Client: The target is 60S ribosomal protein L26 from Cryptophyceae: MKFSHQITRSKRKNRKKFSKSSSCERRRKMVSPLSKDLKIKYNVSSVPIRKEDEVQIIRGSFKGKRGKIVQCHRKNFHIFIDKIINAKTSKNSSYVPISPSNVIVTGINLNHDRKIFFSKKMSL

The starting nanobody, numbered sequentially, is: QVQLQESGGGLVQAGGSLRLSCAASGSSISDAWPGWYRQAPGKQREFVAISIDDGTRYAGSVKGRFTISRDNAKNTVYLQMNSLEPEDTAVYYCNVLEGRNEYWGQGTQVTVSA

Here is the predicted structure of the unmutated complex.
Amino acid sequence: MKFSHQITRSKRKNRKKFSKSSSCERRRKMVSPLSKDLKIKYNVSSVPIRKEDEVQIIRGSFKGKRGKIVQCHRKNFHIFIDKIINAKTSKNSSYVPISPSNVIVTGINLNHDRKIFFSKKMSL
Amino acid sequence: QVQLQESGGGLVQAGGSLRLSCAASGSSISDAWPGWYRQAPGKQREFVAISIDDGTRYAGSVKGRFTISRDNAKNTVYLQMNSLEPEDTAVYYCNVLEGRNEYWGQGTQVTVSA
């Protein structure tokens, strides 16, 4: 009986388990920088973006516009911002998909989970 | 709606101490993160201190000299300022973050004379 083959298969299973942490990688891609004031206040340069956060667009056709995040699509790495719509026709409008890398967070919703996030980053 | 009223400012000699108070009304600060900012003449407003659930954070320029504290029963946050320097002269603002909302007081003047 060759235990080395079983050990090799177990290591491959363990590597597969670690590679299945793609949700952690998706959460990292759904991160936006904080505004200068918020960076100083919280001692954090960026934050996982969430519904209800306030953002300002810093790149693209809508540069300079501000709004509140209405939806986050983690699968496609897009966010949708209130009042940022594609008015192709007067009867139909749809939110413009925007990358989290093209916005900065200017307002946060400090709910329980966000408190835990910031507390860990601010803890000394 | 949270309303904030600062008090305790004034004129003090270098090396002296002051205790600022910020009374909140309209909502409890027990679930909020109260803090202090200051703005010197001709300068940008700067962070001073924040009280979080499990601790406090200070700007480097005031660490070791200033202490933020809170009394949830009185719905009040304090800033104890020791070893004051003329560079600490500013208008000090109370700030409270509650959910999506950020509230500011009108400020209290602190003047430190040499």

Consultant: Every structure and binding outcome here is a computed prediction, with nothing measured.

Client: Does Arg57Ser gain or lose affinity relative to the starting nanobody?

Consultant: It is predicted to lose affinity. Arg57, in CDR2, hydrogen-bonds to the target's Ile40 backbone and Asn43, and rests against Asn43 and Met122. Serine may be too short to replace those bonds, though the variant has no reliable pose to confirm that.

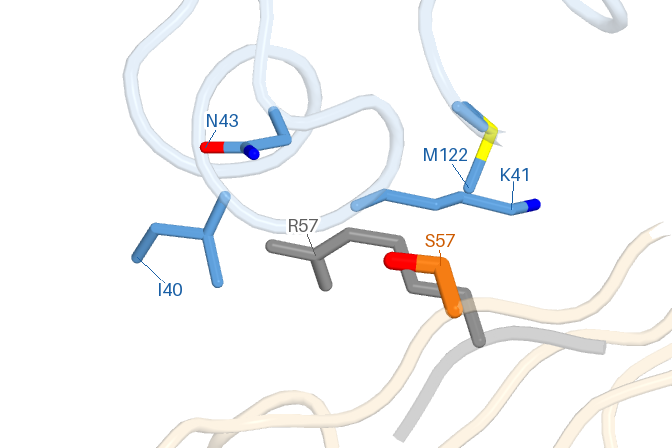
Arg57Ser beside Ile40, Lys41, Asn43 and Met122, with the old side chain gray, the new one orange and target residues blue. Here and below, any dashes link polar atoms that lie close in one sampled model; a bond that most other predictions lack is treated as absent in the text.

Client: Is Arg57Tyr predicted to be the better binder?

Consultant: No, it is predicted worse, and its placement is uncertain. Tyrosine has a hydroxyl, but its rigid ring may not aim that group at the target's Ile40 backbone.

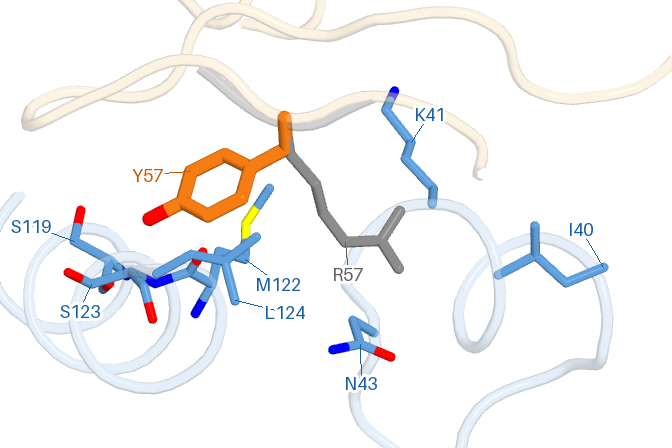
Arg57Tyr laid onto the earlier pose, near target Ile40, Asn43 and Met122.

Client: Tell me what Asp53Tyr does to affinity.

Consultant: It lowers predicted affinity. Asp53, in CDR2, only grazes the target's Lys115, and the variant settles into no dependable pose. Added bulk or the loss of negative charge near a lysine could matter, but so faint a contact explains little.

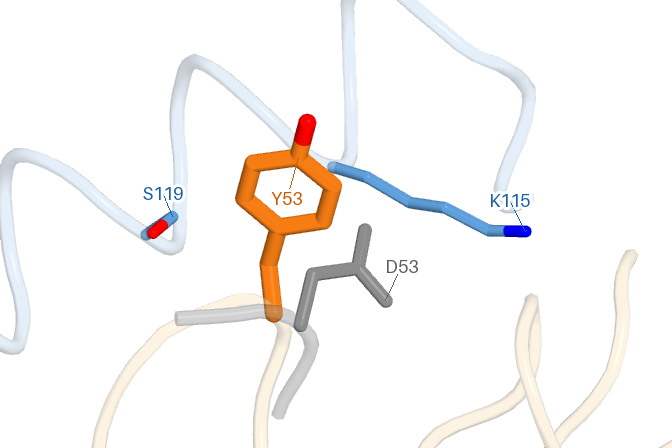
Asp53Tyr with target Lys115 and Ser119.

Client: True or false: Leu97Pro would outperform the starting nanobody.

Consultant: True, it is predicted to, and it becomes the current lead. Both side chains at this CDR3 position lie against the target's Leu110, while the binder's Arg57 gains a hydrogen bond to the target's Lys41 backbone. Proline restricts backbone motion, so it may help by shaping the loop.

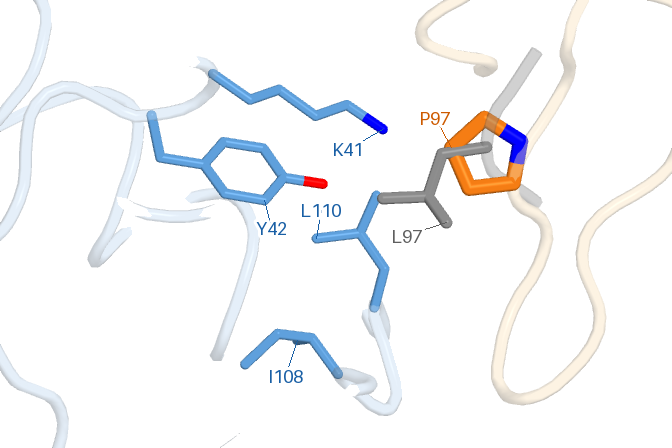
Leu97Pro among target Lys41, Tyr42, Ile108 and Leu110.

Client: Does Arg100Leu gain or lose against the current lead?

Consultant: Neither, by prediction. In the lead, this CDR3 arginine simply leans on the target's Glu52. Leucine keeps that contact and adds Asn109, which suggests the positive charge is dispensable.

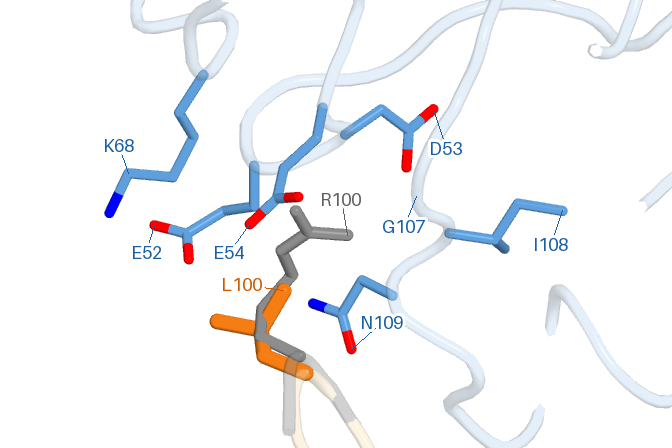
Arg100Leu near target Glu52, Lys68 and Asn109.

Client: Is Arg100Gln expected to bind better?

Consultant: No, it is predicted comparable. Glutamine also meets the target's Glu52 and Asn109, and adds a hydrogen bond to Asn109 involving the backbone. That may bring little net benefit, since such a bond often just replaces one to water.

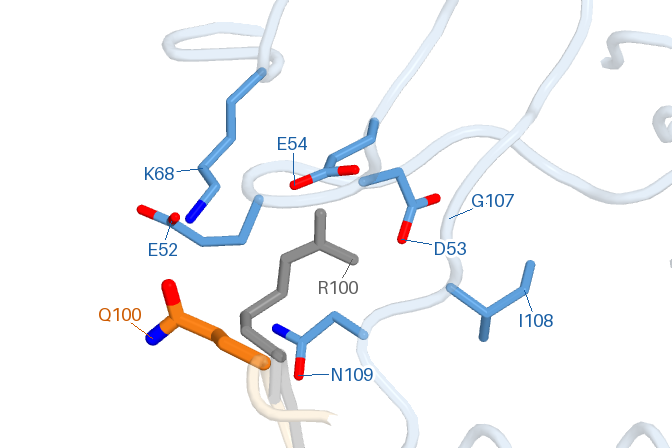
Arg100Gln near target Glu52, Lys68 and Asn109.

Client: What does Arg100Phe do to affinity?

Consultant: It leaves predicted affinity about the same. The ring lies against the target's Glu52 and Asn109, and the binder's Arg57 picks up contact with target Tyr42. Charged, aliphatic, polar and aromatic residues all tie here, so the position seems permissive. The lead keeps Arg100.

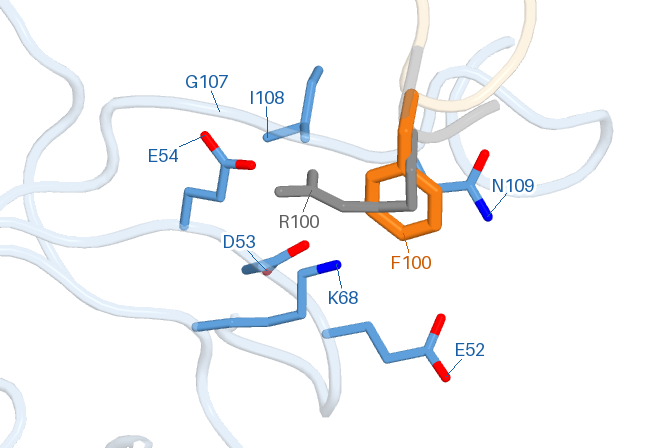
Arg100Phe near target Glu52, Lys68 and Asn109.

Client: True or false: Arg57Phe would outperform the current lead.

Consultant: False, it is predicted to fall far behind, with no trustworthy pose. The lead's Arg57 hydrogen-bonds to the target backbone at Ile40 and Lys41. A phenyl ring cannot do that, and may leave those backbone groups without a partner.

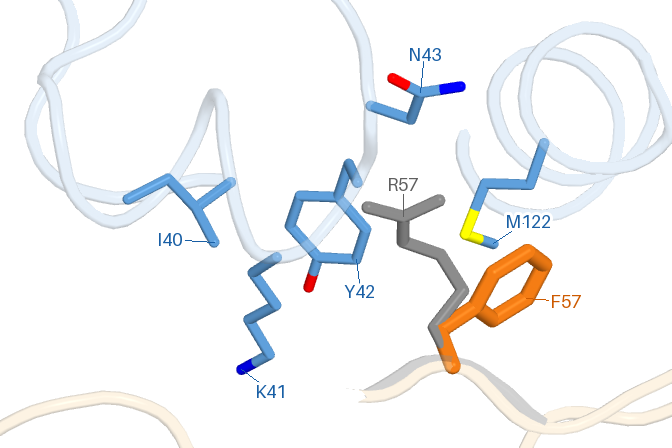
Arg57Phe laid onto the earlier pose, near target Ile40, Lys41, Asn43 and Met122.

Client: Would Arg57Leu gain affinity or lose it?

Consultant: It loses affinity in the prediction. Leucine still touches the target's Met122, but gives up the bonds to Ile40 and Lys41 and the contact with Asn43. Hydrophobic contact alone apparently cannot compensate.

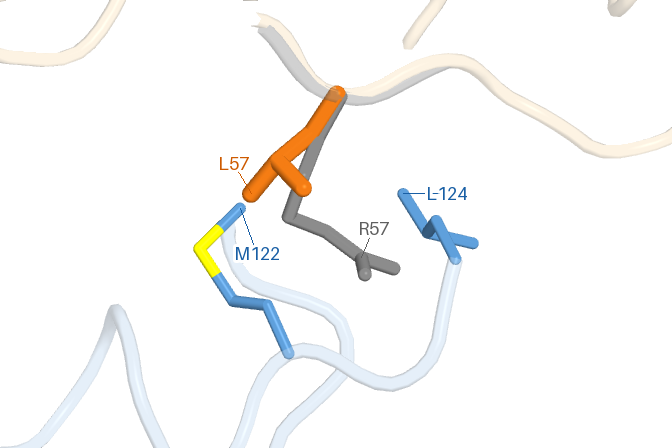
Arg57Leu near target Met122 and Leu124, with the old binder laid onto the new pose.

Client: Is Gly99Lys the better binder in the predictions?

Consultant: No, it is predicted worse. Gly99, in CDR3, makes a backbone-to-backbone hydrogen bond with the target's Leu110. Lysine preserves it, so the contacts don't explain the loss. Possibly the loop prefers a shape that comes more easily to glycine.

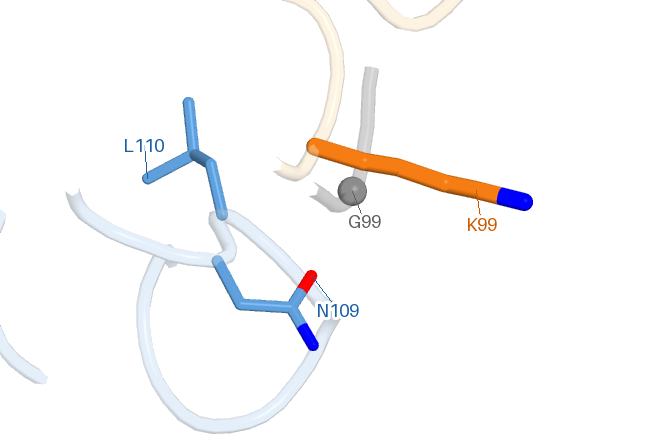
Gly99Lys beside target Asn109 and Leu110.

Client: Tell me how Pro97Arg affects affinity.

Consultant: Predicted affinity is essentially unchanged. Arginine retains proline's contact with the target's Leu110, reaches Gly107 and Ile108, hydrogen-bonds to the Ile108 backbone and forms a salt bridge with Glu54. The cost of ordering and desolvating a long, charged side chain may offset those additions. Pro97 stays.

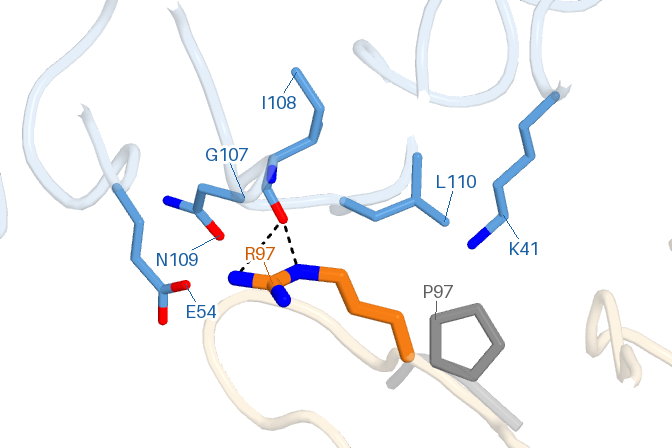
Pro97Arg with target Glu54, Gly107, Ile108 and Leu110.

Client: True or false: Trp33Phe would beat the current lead.

Consultant: True, it is predicted to bind better and becomes the new lead, alongside Pro97. Trp33, in CDR1, nestles among the target's Tyr42, Leu110, Lys115, Phe118 and Met122, and phenylalanine keeps all but Met122. Elsewhere, binder Ile52 meets target Tyr42, binder Asp53 hydrogen-bonds to target Ser119, and binder Glu98 forms a salt bridge with target Lys115. The smaller ring may let the surrounding loops settle closer.

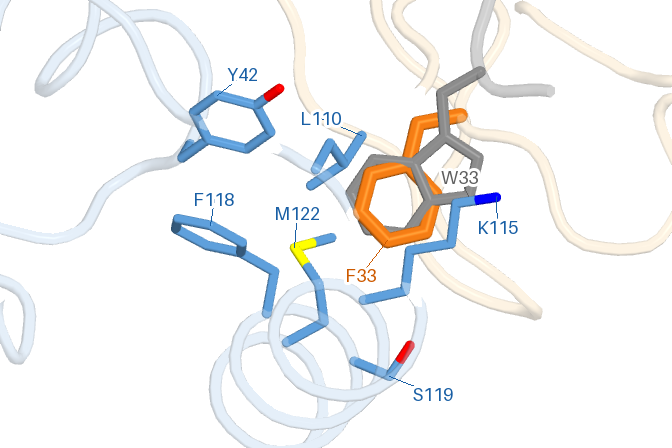
Trp33Phe among target Tyr42, Leu110, Lys115, Phe118 and Met122.

Client: Does Arg57Met gain or lose affinity against that lead?

Consultant: It is predicted to lose a great deal, and no convincing pose emerges. Arg57 here hydrogen-bonds to the target's Ile40 backbone and touches Tyr42, Asn43 and Met122. Methionine is similarly long and flexible but has no side-chain hydrogen-bond donor, so reach alone seems insufficient.

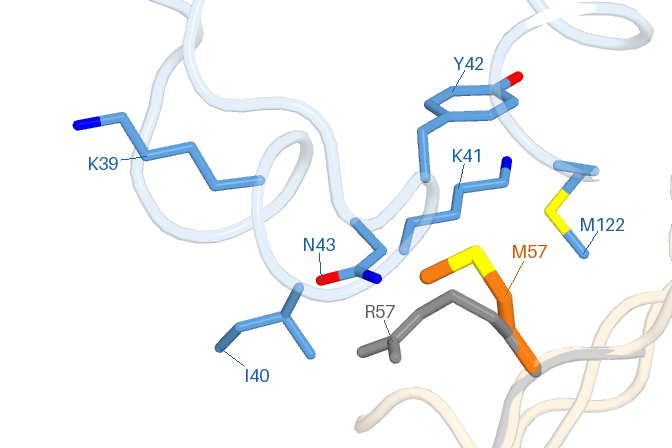
Arg57Met laid onto the earlier pose, near target Ile40, Tyr42, Asn43 and Met122.

Client: Is Gly99Leu predicted to be the better binder?

Consultant: No, it is predicted far worse and cannot be placed with confidence. Glycine lets the binder's backbone pair with that of target Leu110, and a branched side chain may crowd that approach or strain the loop. With lysine also losing, the position seems to dislike bulk.

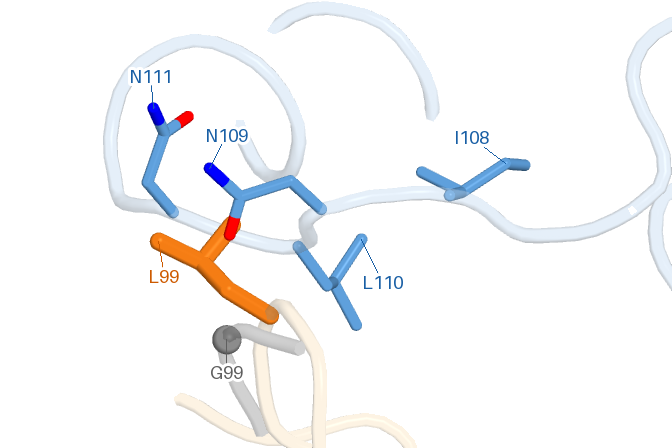
Gly99Leu laid onto the earlier pose, near target Asn109, Leu110 and Asn111.

Client: What does Arg57Asn do to affinity?

Consultant: It raises predicted affinity, and this candidate becomes the current lead. Asparagine gives up arginine's contacts with the target's Tyr42 and Asn43, keeps Met122, and hydrogen-bonds to the backbone of Lys41 as well as Ile40. Its compact amide may satisfy that backbone without bringing a positive charge near a lysine-rich helix. Since serine and tyrosine both lose in an earlier background, the geometry of the polar group probably matters too.

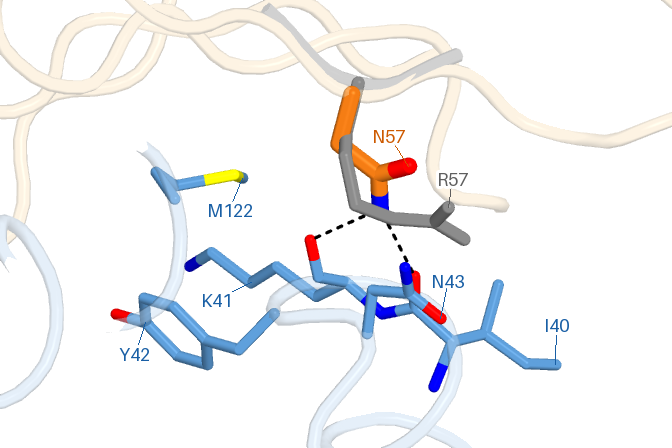
Arg57Asn with target Ile40, Lys41, Tyr42, Asn43 and Met122.

Client: True or false: Phe33Arg would outperform the current lead.

Consultant: False, it is predicted to do far worse, with no credible pose. Phe33 sits against the target's Tyr42, Leu110, Lys115 and Phe118. Arginine would presumably put a positive charge into that largely hydrophobic patch, right beside a lysine.

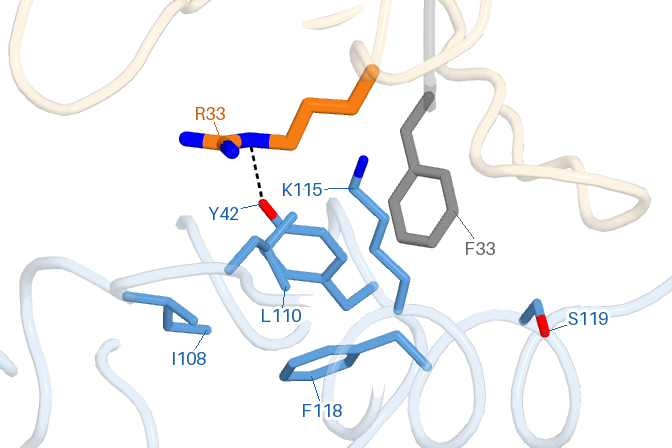
Phe33Arg among target Tyr42, Leu110, Lys115 and Phe118.

Client: Which design is best overall?

Consultant: Trp33Phe/Arg57Asn/Leu97Pro, which is predicted to bind far better than the start, with moderate confidence in its interface.

Its sequence is: QVQLQESGGGLVQAGGSLRLSCAASGSSISDAFPGWYRQAPGKQREFVAISIDDGTNYAGSVKGRFTISRDNAKNTVYLQMNSLEPEDTAVYYCNVPEGRNEYWGQGTQVTVSA

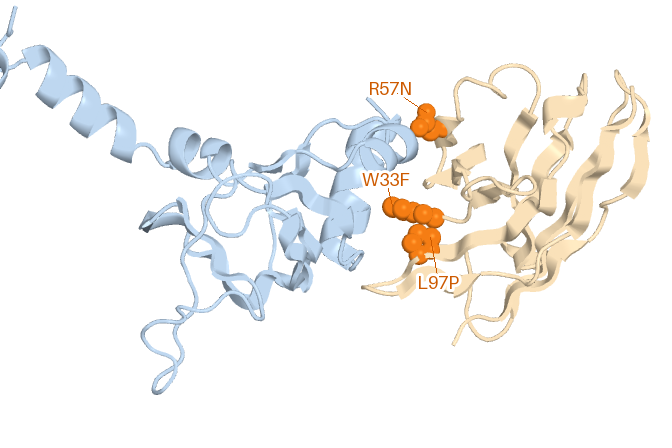
The final complex, with the target pale blue, the binder pale orange and the Trp33Phe/Arg57Asn/Leu97Pro side chains as orange spheres.

Client: What does this target want from a binder?

Consultant: The predictions favor an aromatic residue at binder position 33, phenylalanine over tryptophan, against the target's Tyr42, Leu110, Lys115 and Phe118. At binder position 57 they favor a side chain that hydrogen-bonds to the target backbone at Ile40 and Lys41, with asparagine ahead of arginine. In CDR3 they favor Gly99 for backbone pairing with target Leu110, and proline or arginine at 97, while position 100 tolerates varied chemistry.

Around that core, the final model has the binder's Tyr37, Phe47, Ile50 and Glu102 engaging target Lys41, Asp31 and Glu98 holding target Lys115, and Ile52 against target Tyr42, Ser119 and Met122, although no candidate tests those binder positions. The predictions argue against arginine at 33, tyrosine in place of Asp53, serine or aromatic or hydrophobic residues at 57, and bulky side chains at 99.